Variants of a helical minibinder against F420H(2)-dependent quinone reductase

The target was an F420H(2)-dependent quinone reductase from the Terrabacteria group, and the binder was an 80-residue, three-helix minibinder. All structures and all shifts in binding described here were computed, and none was checked by experiment.

Target sequence: MDKQAFDEMNRAVIDEFRATGGKAGGIFEGKPLVLVHHFGAKSGTERIAPLVPLLDDGRIFVFASKGGADTHPDWYRNLVAHPDVTVELGTETFRATARPLQGAERDEIYAKQVAVEPQFGDYQRSTTRVIPVVELVRAS

Starting design: MSREELVKKLKKLIFQILDEANKISESEEIEDFYETIDFGMTYINYVPEPPIEDLEILVKAAEKLLELVKELRKEKEAEQ

Predicted complex (target, then binder):
């Protein structure tokens, strides 16, 4: 399979996350990680995205930056289409609702991300797309 | 090649793959490609000093993936 190396690396990240109780290993060592189970907007097929969140006062945020590209990542489009998802964080697995942030709330959280990962400032400057910030809100 | 040169080459290849994929009509088939592309973008964005051995493997894989996405695009255009 010609895309095999990326798919194998993605699978290895997921396997290590699960085997270690949610620690980012290998290429993501030292980063917080969440696994988001998202559903293809067209197919409905469940897929798992390892994402690097901002964890802030018990809230979980993910960023649809795509390295500053002019189109949204597919996982973001899937979260908009199917917002009720499963999230793995640490040793917990829980249901969440994906809530895209708007306006000043989005800007505040994006600024916090730039403070900890300065390359995100470059990403926003690289595109006219307003990079979405999505909160993963635990289901009660 | 240096780590920096490999990272630049890998990033360029992944953006080329994305450009090709964006020309393909939405389908279940392209969703698998987007999953792979999204992971590649996450890797580039968050891994500050990737091992050279891994980068060399991924550059070769990205070159092959670019060819695959171009072939998929031709197949989808022929279906329309």
């Amino acid at each position: 399979m010609d895309k095999q190396a990326f798919d194998e690396m993605n699978r290895a990240v997921i396997d290590e996350f699960r085997a270690t109780g949610g620690k980012a290993g290998g290429i993501f060592e030292g980063k917080p990680l969440v696994l988001v189970h998202h559903f293809g907007a067209k197919s409905g097929t469940e897929r798992i995205a390892p994402l690097v969140p901002l964890l802030d006062d018990g809230r979980i945020f993910v960023f649809a930056s795509k390295g500053g590209a002019d189109t949204h990542p597919d996982w973001y489009r899937n979260l908009v289409a199917h917002p009720d998802v499963t999230v793995e964080l640490g040793t917990e697995t829980f249901r969440a609702t994906a809530r895209p942030l708007q306006g000043a709330e989005r800007d505040e959280i994006y600024a916090k991300q730039v403070a900890v990962e300065p390359q995100f400032g470059d990403y926003q400057r690289s595109t006219t797309r307003v990079i979405p910030v999505v909160e993963l809100v635990r289901a009660s | 090649m240096s780590r920096e040169e490999l990272v630049k080459k890998l990033k360029k290849l992944i953006f080329q793959i994305l450009d090709e994929a964006n020309k393909i009509s939405e389908s279940e088939e392209i969703e698998d490609f987007y999953e792979t592309i999204d992971f590649g973008m996450t890797y580039i964005n968050y891994v500050p000093e990737p091992p050279i051995e891994d980068l060399e493997i991924l550059v070769k894989a990205a070159e092959k993936l670019l060819e695959l996405v171009k072939e998929l695009r031709k197949e989808k255009e022929a279906e329309q």

In the starting model, helix 2 supplied most of the interface. Its acidic E31, D32 and E35 gathered around target R47, and its D38 hydrogen bonded to the backbone of target D74 and W75. Farther along, binder F39, T42, Y43 and Y46 covered a largely hydrophobic surface that included target M9, I27, F28 and V52. Helix 1 ran beside the target loop bearing K66, A69 and T71, while helix 3 lay against the target's N-terminal segment around F6. This design served as the first running best.

The first variant was E31W, in helix 2. The glutamate had formed a salt bridge with target R47, hydrogen bonded to S43 and the K42 and S43 backbone, and touched G40. Predicted affinity decreased, and the starting design was retained. The variant could not be placed reliably on the target, so its contacts were unknown, but a bulky indole may have been hard to fit beside this polar loop.

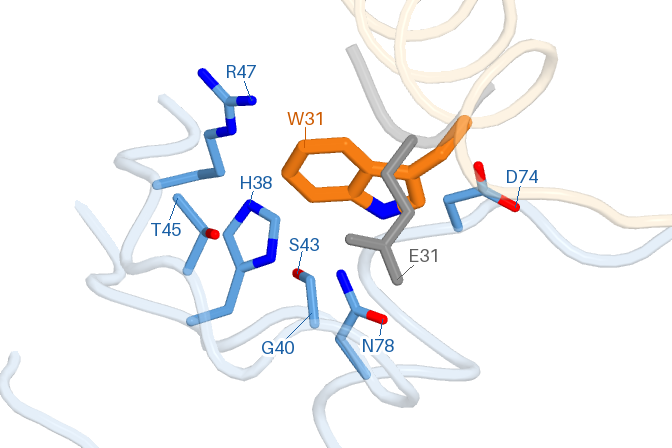
Binder E31W near target S43, T45 and R47, with the old side chain in gray, the new one in orange and target residues in blue. These views use one predicted model apiece and draw its polar contacts as dashes; the description keeps to bonds found in a majority of the models.

N22R/Y46L changed a helix 1 asparagine that hydrogen bonded to target T71 and a helix 2 tyrosine that rested on target F28, V52 and F120. The pair lowered predicted affinity and was set aside. No dependable model of the complex emerged, leaving it unclear whether the longer arginine, the smaller leucine or both were responsible.

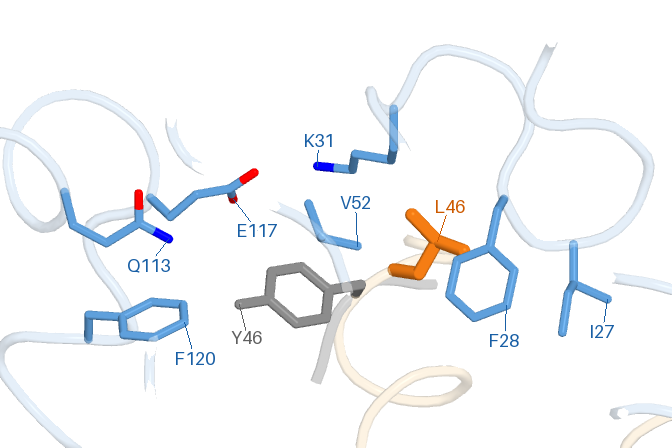
Binder Y46L, with the variant laid onto the earlier design's pose, near target F28, V52 and F120.

In G40M/A61M, two small binder residues became methionines. G40 in helix 2 had only grazed target F6, while A61 in helix 3 sat against it. Predicted affinity decreased, and neither substitution was kept. The binding geometry was uncertain, although crowding by two long side chains around the same target ring was a plausible cause.

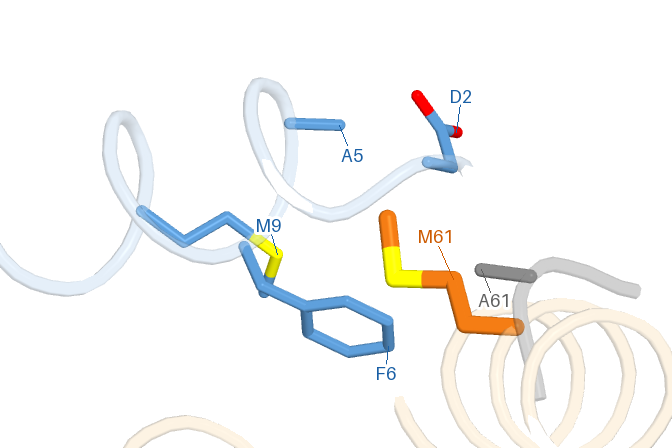
Binder A61M beside target D2, A5, F6 and M9.

L18D replaced a helix 1 leucine that lay against target K66. Predicted affinity increased greatly, and this variant became the running best. The aspartate formed a salt bridge with K66 and a hydrogen bond with target T71. A carboxylate probably suited this site because it could engage the lysine's charge and the threonine's hydroxyl, which leucine could not. The gain came even though binder E26 lost its salt bridge to target R77 and binder E31 lost its contacts with target G40 and K42.

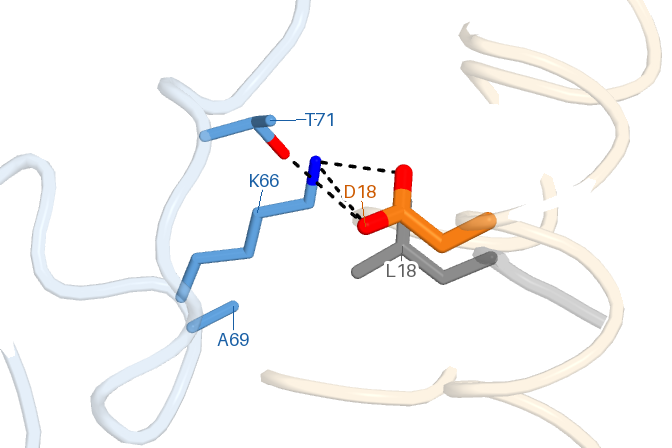
Binder L18D beside target K66, A69 and T71.

With D18 in place, D32E/D38S altered two helix 2 aspartates. D32 had touched target K3 and paired with R47, and D38 had nestled against target P73, D74 and W75, hydrogen bonding to the backbone of the latter two. A large decrease in predicted affinity followed, and the variant was dropped. E32 still touched K3 but lost the salt bridge, while S38 retained only a hydrogen bond to D74. Both sites may have depended on a precisely placed carboxylate, though their contributions could not be separated.

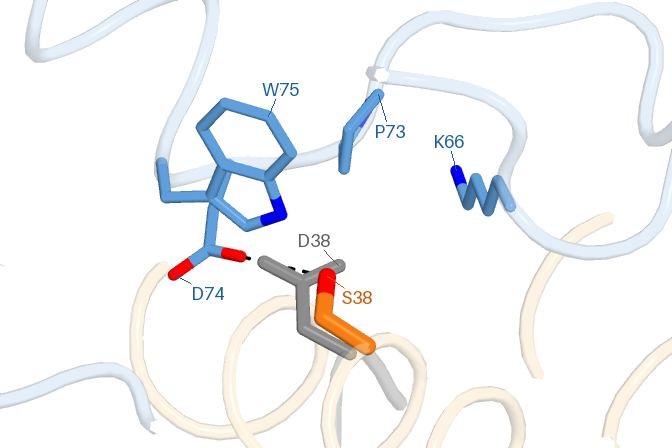
Binder D38S near target K66, P73, D74 and W75.

N45E/L68E introduced glutamates in helices 2 and 3. N45 had contacted and hydrogen bonded to target Y123, and L68 had only brushed target M1 and D2. Predicted affinity increased, so both substitutions joined the running best. E45 hydrogen bonded to target S65 and the backbone of K66 and G67, lay against G67 and Y123, and bonded through its own backbone to Q119. Binder K11 also gained contact with target G67. E68 rested on target M1 and D2, close to the latter's like charge. The fit of E45 to the loop's hydroxyl and backbone amides seemed the likelier source of the gain, but it was not tested alone.

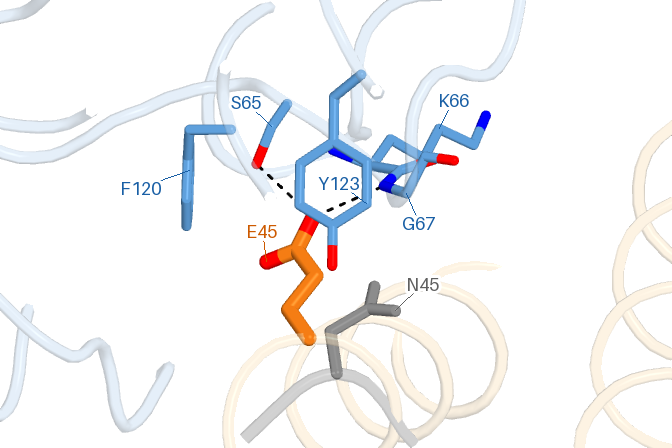
Binder N45E among target S65, K66, G67 and Y123.

Next came E31S/Y46Q. Binder E31 had bonded to target S43 and R47, while Y46 had touched target F28, V52, E117 and F120 and hydrogen bonded to Q113. Predicted affinity was essentially unchanged, and the running best stood. S31 scarcely reached R47, but binder E28 formed a salbridge to it, possibly compensating. Q46 stayed on F28 and V52 and hydrogen bonded to target K31. The tolerance of serine suggested that tryptophan's earlier cost at position 31 came more from bulk than from lost charge.

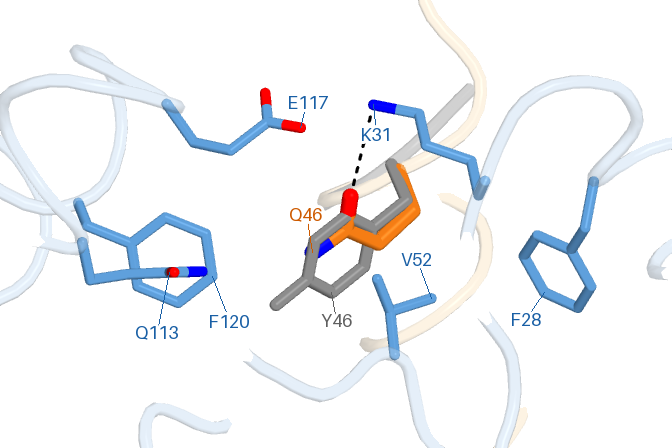
Binder Y46Q near target F28, K31, V52 and F120.

F15I/D38I placed isoleucines at a helix 1 position that touched target A69 and at the helix 2 position that bonded to the backbone of target D74 and W75. Predicted affinity decreased, and the pair was not carried forward. I15 contacted target K66 and A69. I38 lay against target A49, L51 and W75, but its side chain could not accept hydrogen bonds. Binder D18 also rearranged its contacts and lost its bond to target T71. As with serine at position 38, the missing backbone bonds were a plausible cause, though the accompanying substitution could have contributed.

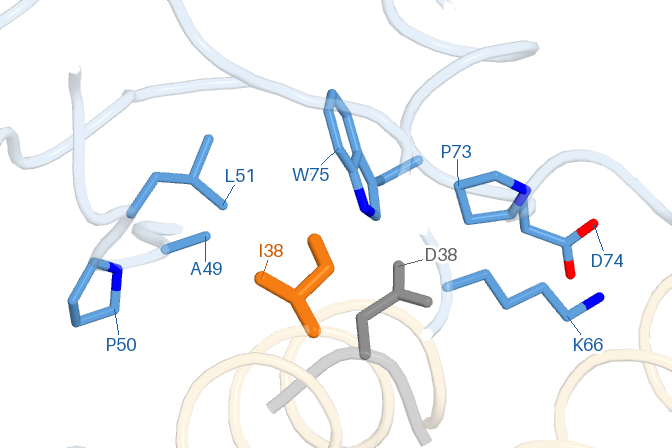
Binder D38I near target A49, L51, D74 and W75.

S25E changed a serine in the loop between helices 1 and 2 that had no persistent contact with the target. There was no appreciable change in predicted affinity, and serine was retained. The glutamate found no steady partner either, consistent with a position outside the interface, although neighboring binder E26 came near the like charge of target D74.

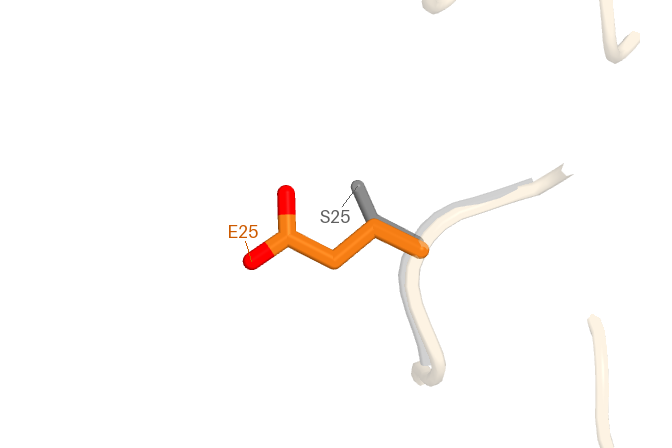
Binder S25E, with no target residue close enough to be drawn.

E68K reversed the charge of the helix 3 residue that lay against target M1 and D2. Predicted affinity stayed about level, so E68 remained. The lysine removed the close pairing of negative charges but made only glancing contact with D2. Charge at this peripheral site appeared to matter little, which indirectly supported E45 as the more useful half of the earlier pair.

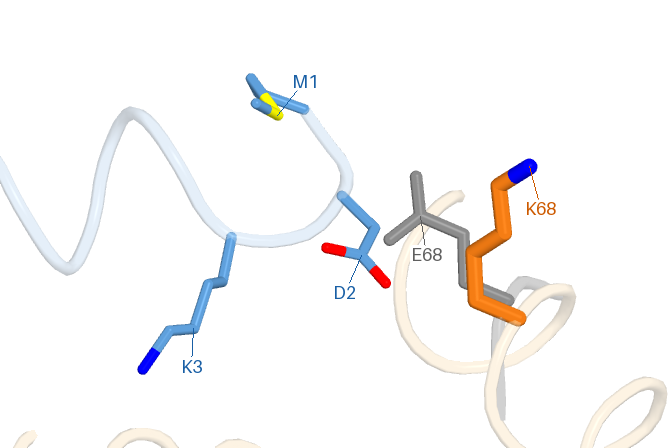
Binder E68K beside target M1, D2 and K3.

I14L/F33V exchanged hydrophobic residues in helices 1 and 2, neither of which was steadily touching the target in the running best. The result was an increase in predicted affinity, and both were carried forward. L14 now reached target F6, and V33 met target M1, while binder E26 drew near the like charge of target D74. The reshaped side chains may have fitted the target's N-terminal segment more closely, but neither could be credited individually.

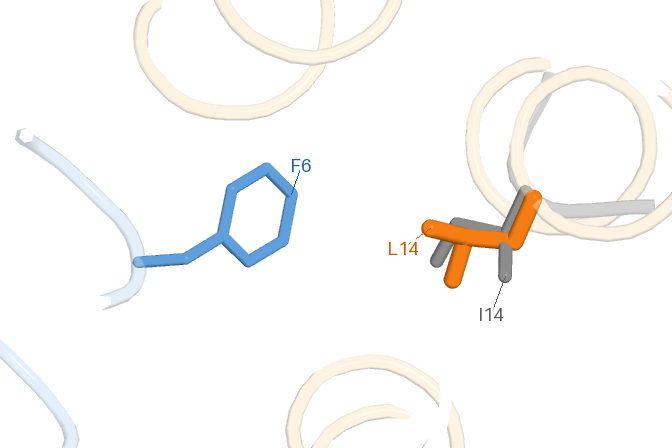
Binder I14L beside target F6.

On this new background, Y46Q was tried alone. The tyrosine still touched target F28, V52, E117 and F120 and hydrogen bonded to Q113. Predicted affinity held steady, and the running best kept Y46. Glutamine again preserved contact with F28 and V52 and bonded to target K31. An aromatic ring seemed dispensable here, perhaps because the new polar contact offset the smaller packing surface.

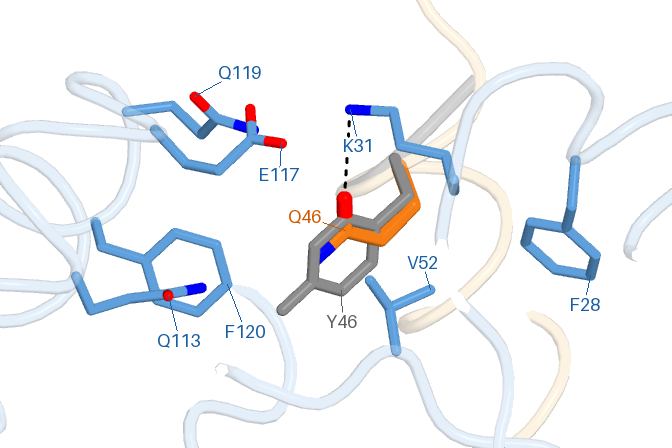
Binder Y46Q among target F28, K31, V52, Q113 and E117.

E45L/K64R replaced the helix 2 glutamate bonded to target S65, K66 and G67, together with a helix 3 lysine that formed a salt bridge with target D2. Predicted affinity decreased, and the variant was discarded. R64 preserved the salt bridge. L45 lay against target Q119, F120 and Y123 but made none of the hydrogen bonds to the loop, and binder Y46 lost its contacts with target Q113 and E117. Hydrophobic contact at position 45 probably could not make up for that polar network.

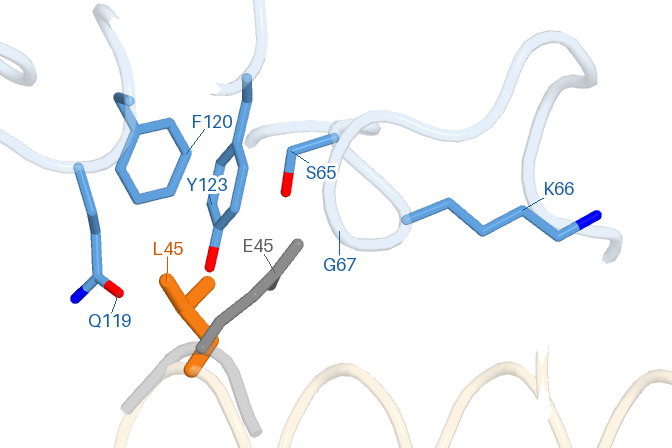
Binder E45L near target S65, K66, G67, F120 and Y123.

In T36Y/L65Y, tyrosines replaced a helix 2 threonine touching target K3 and F6 and a helix 3 leucine touching target M1 and K3. The variant left predicted affinity about where it was and was not adopted. Y36 contacted F6, and Y65 kept the leucine's partners. Binder F39 and Y43 gained contact with target F6 while binder A61 lost it, suggesting that packing was redistributed without net benefit.

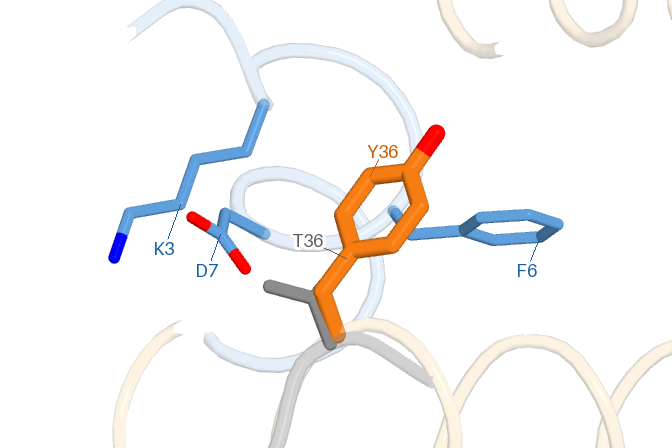
Binder T36Y beside target K3, F6 and D7.

D32W/V69Y put aromatic residues in helices 2 and 3. D32 had touched target K3 and paired with R47, and V69 had rested on target M1. Predicted affinity decreased, leaving the running best as it was. W32 lay against K3 and R47 without a salt bridge, Y69 still met M1, and binder E28 lost a hydrogen bond to target T45. Both replacements of D32 had thus removed its pairing with R47, which hinted that the pairing mattered, although neither was tested alone.

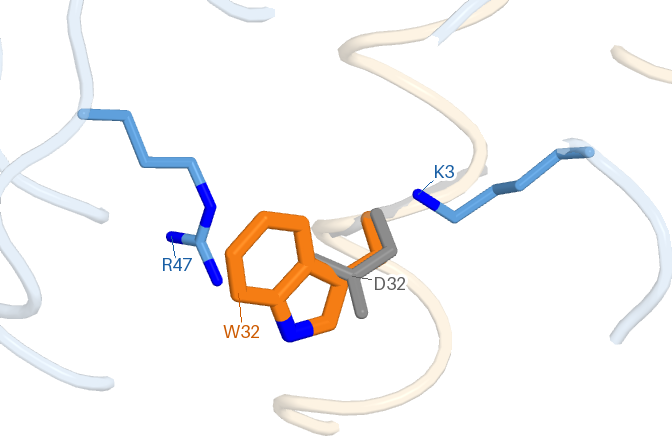
Binder D32W beside target K3 and R47.

E35D/Y46E shortened a helix 2 glutamate paired with target R47 and put an acid in place of the tyrosine on target F28, V52, E117 and F120. Predicted affinity was about the same, and neither substitution was kept. D35 maintained the salt bridge but sat near target D74. E46 retained F28 and V52 and paired with target K31, while lying close to E117. At both sites, nearby like charges may have tempered the favorable interactions.

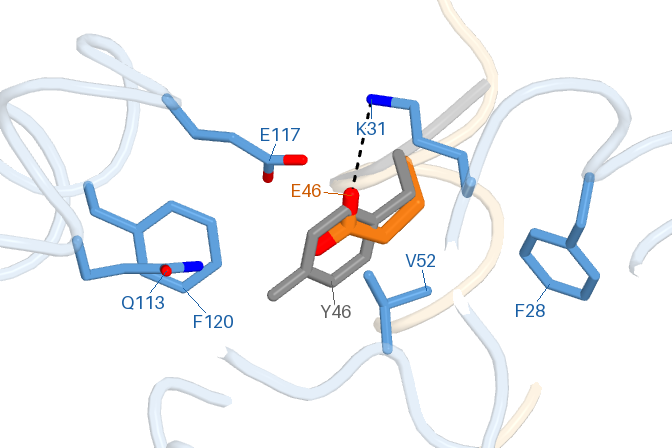
Binder Y46E near target F28, K31, V52 and E117.

F39I altered a central helix 2 residue that contacted target M9, N10, V13, F28 and P50. Predicted affinity showed no clear shift, and phenylalanine stayed. Isoleucine touched only target F6 and N10, while binder E31 gained a hydrogen bond to the backbone of target S43. The contacts did not readily explain why so much lost packing was tolerated.

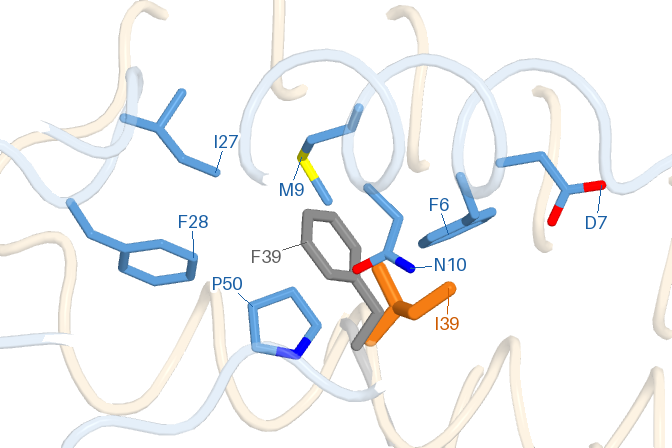
Binder F39I among target F6, M9, N10, F28 and P50.

L10A/E45D shortened a helix 1 leucine that grazed target F6 and the helix 2 glutamate that bonded to target S65, K66 and G67. Predicted affinity decreased sharply, and the variant was rejected. A10 had no lasting target contact. D45 still bonded to target S65, G67 and Q119 and added a bond to Y123, but it lost the K66 backbone bond and the packing against G67. Aspartate may have been too short to engage the loop fully. Alanine could also have loosened the binder's own helical packing, so the cause remained unresolved.

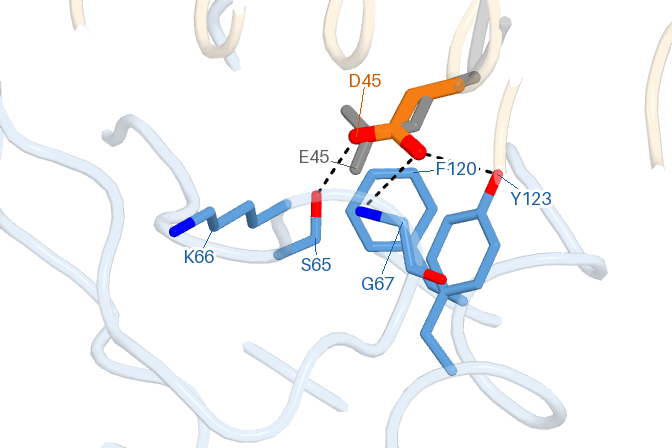
Binder E45D near target S65, K66, G67 and Y123.

L65I exchanged the helix 3 leucine on target M1 and K3 for its isomer. Predicted affinity was effectively unaltered, and leucine was retained. Isoleucine kept both partners and also reached target D2 and F6. Together with the tyrosine variant, this suggested that the site accepted several large side chains and gained little from extra contacts.

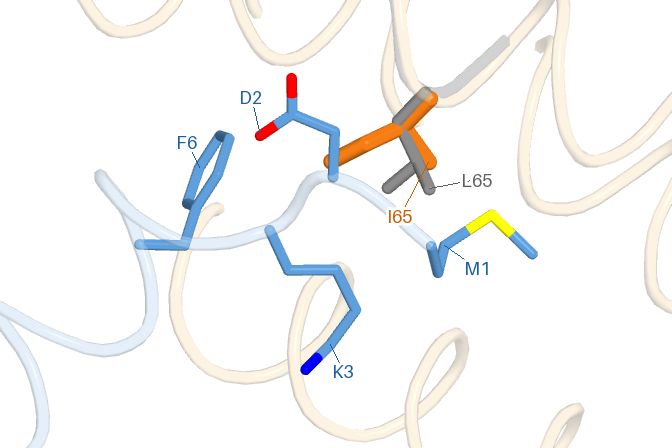
Binder L65I beside target M1, D2, K3 and F6.

The best design overall was I14L/L18D/F33V/N45E/L68E. Its predicted affinity was far higher than that of the starting design, and its interface was modelled with confidence.

Final design: MSREELVKKLKKLLFQIDDEANKISESEEIEDVYETIDFGMTYIEYVPEPPIEDLEILVKAAEKLLEEVKELRKEKEAEQ

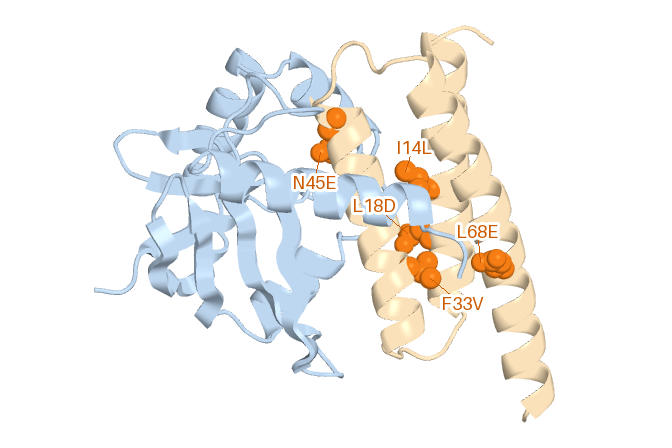
The final complex, with the target in pale blue, the binder in pale orange and the side chains that differ from the start as orange spheres.

Taken together, the predictions favored well-placed carboxylates along the target stretch from S65 to W75. The clearest case was aspartate at binder position 18, facing target K66 and T71, which produced a large gain by itself. Paired substitutions pointed, less directly, to glutamate at 45 for its reach to target S65 and the K66 and G67 backbone, aspartate at 38 for the backbone of target D74 and W75, and aspartate at 32 for target R47. Against target F6 and M1, the predictions favored moderately sized hydrophobic residues, with binder L14 and V33 as a pair, and small residues at 40 and 61.

Binder positions 25, 65 and 68 were permissive, 35 accepted either acid, 36 accepted tyrosine, 39 tolerated isoleucine, and 46 tolerated glutamine or glutamate, both of which still lay on target F28 and V52. The predictions disfavored tryptophan at 31, methionines at both 40 and 61, the N22R/Y46L pair, and variants that removed or resized the carboxylates at 32, 38 and 45, even when a replacement kept the charge or added hydrophobic contact.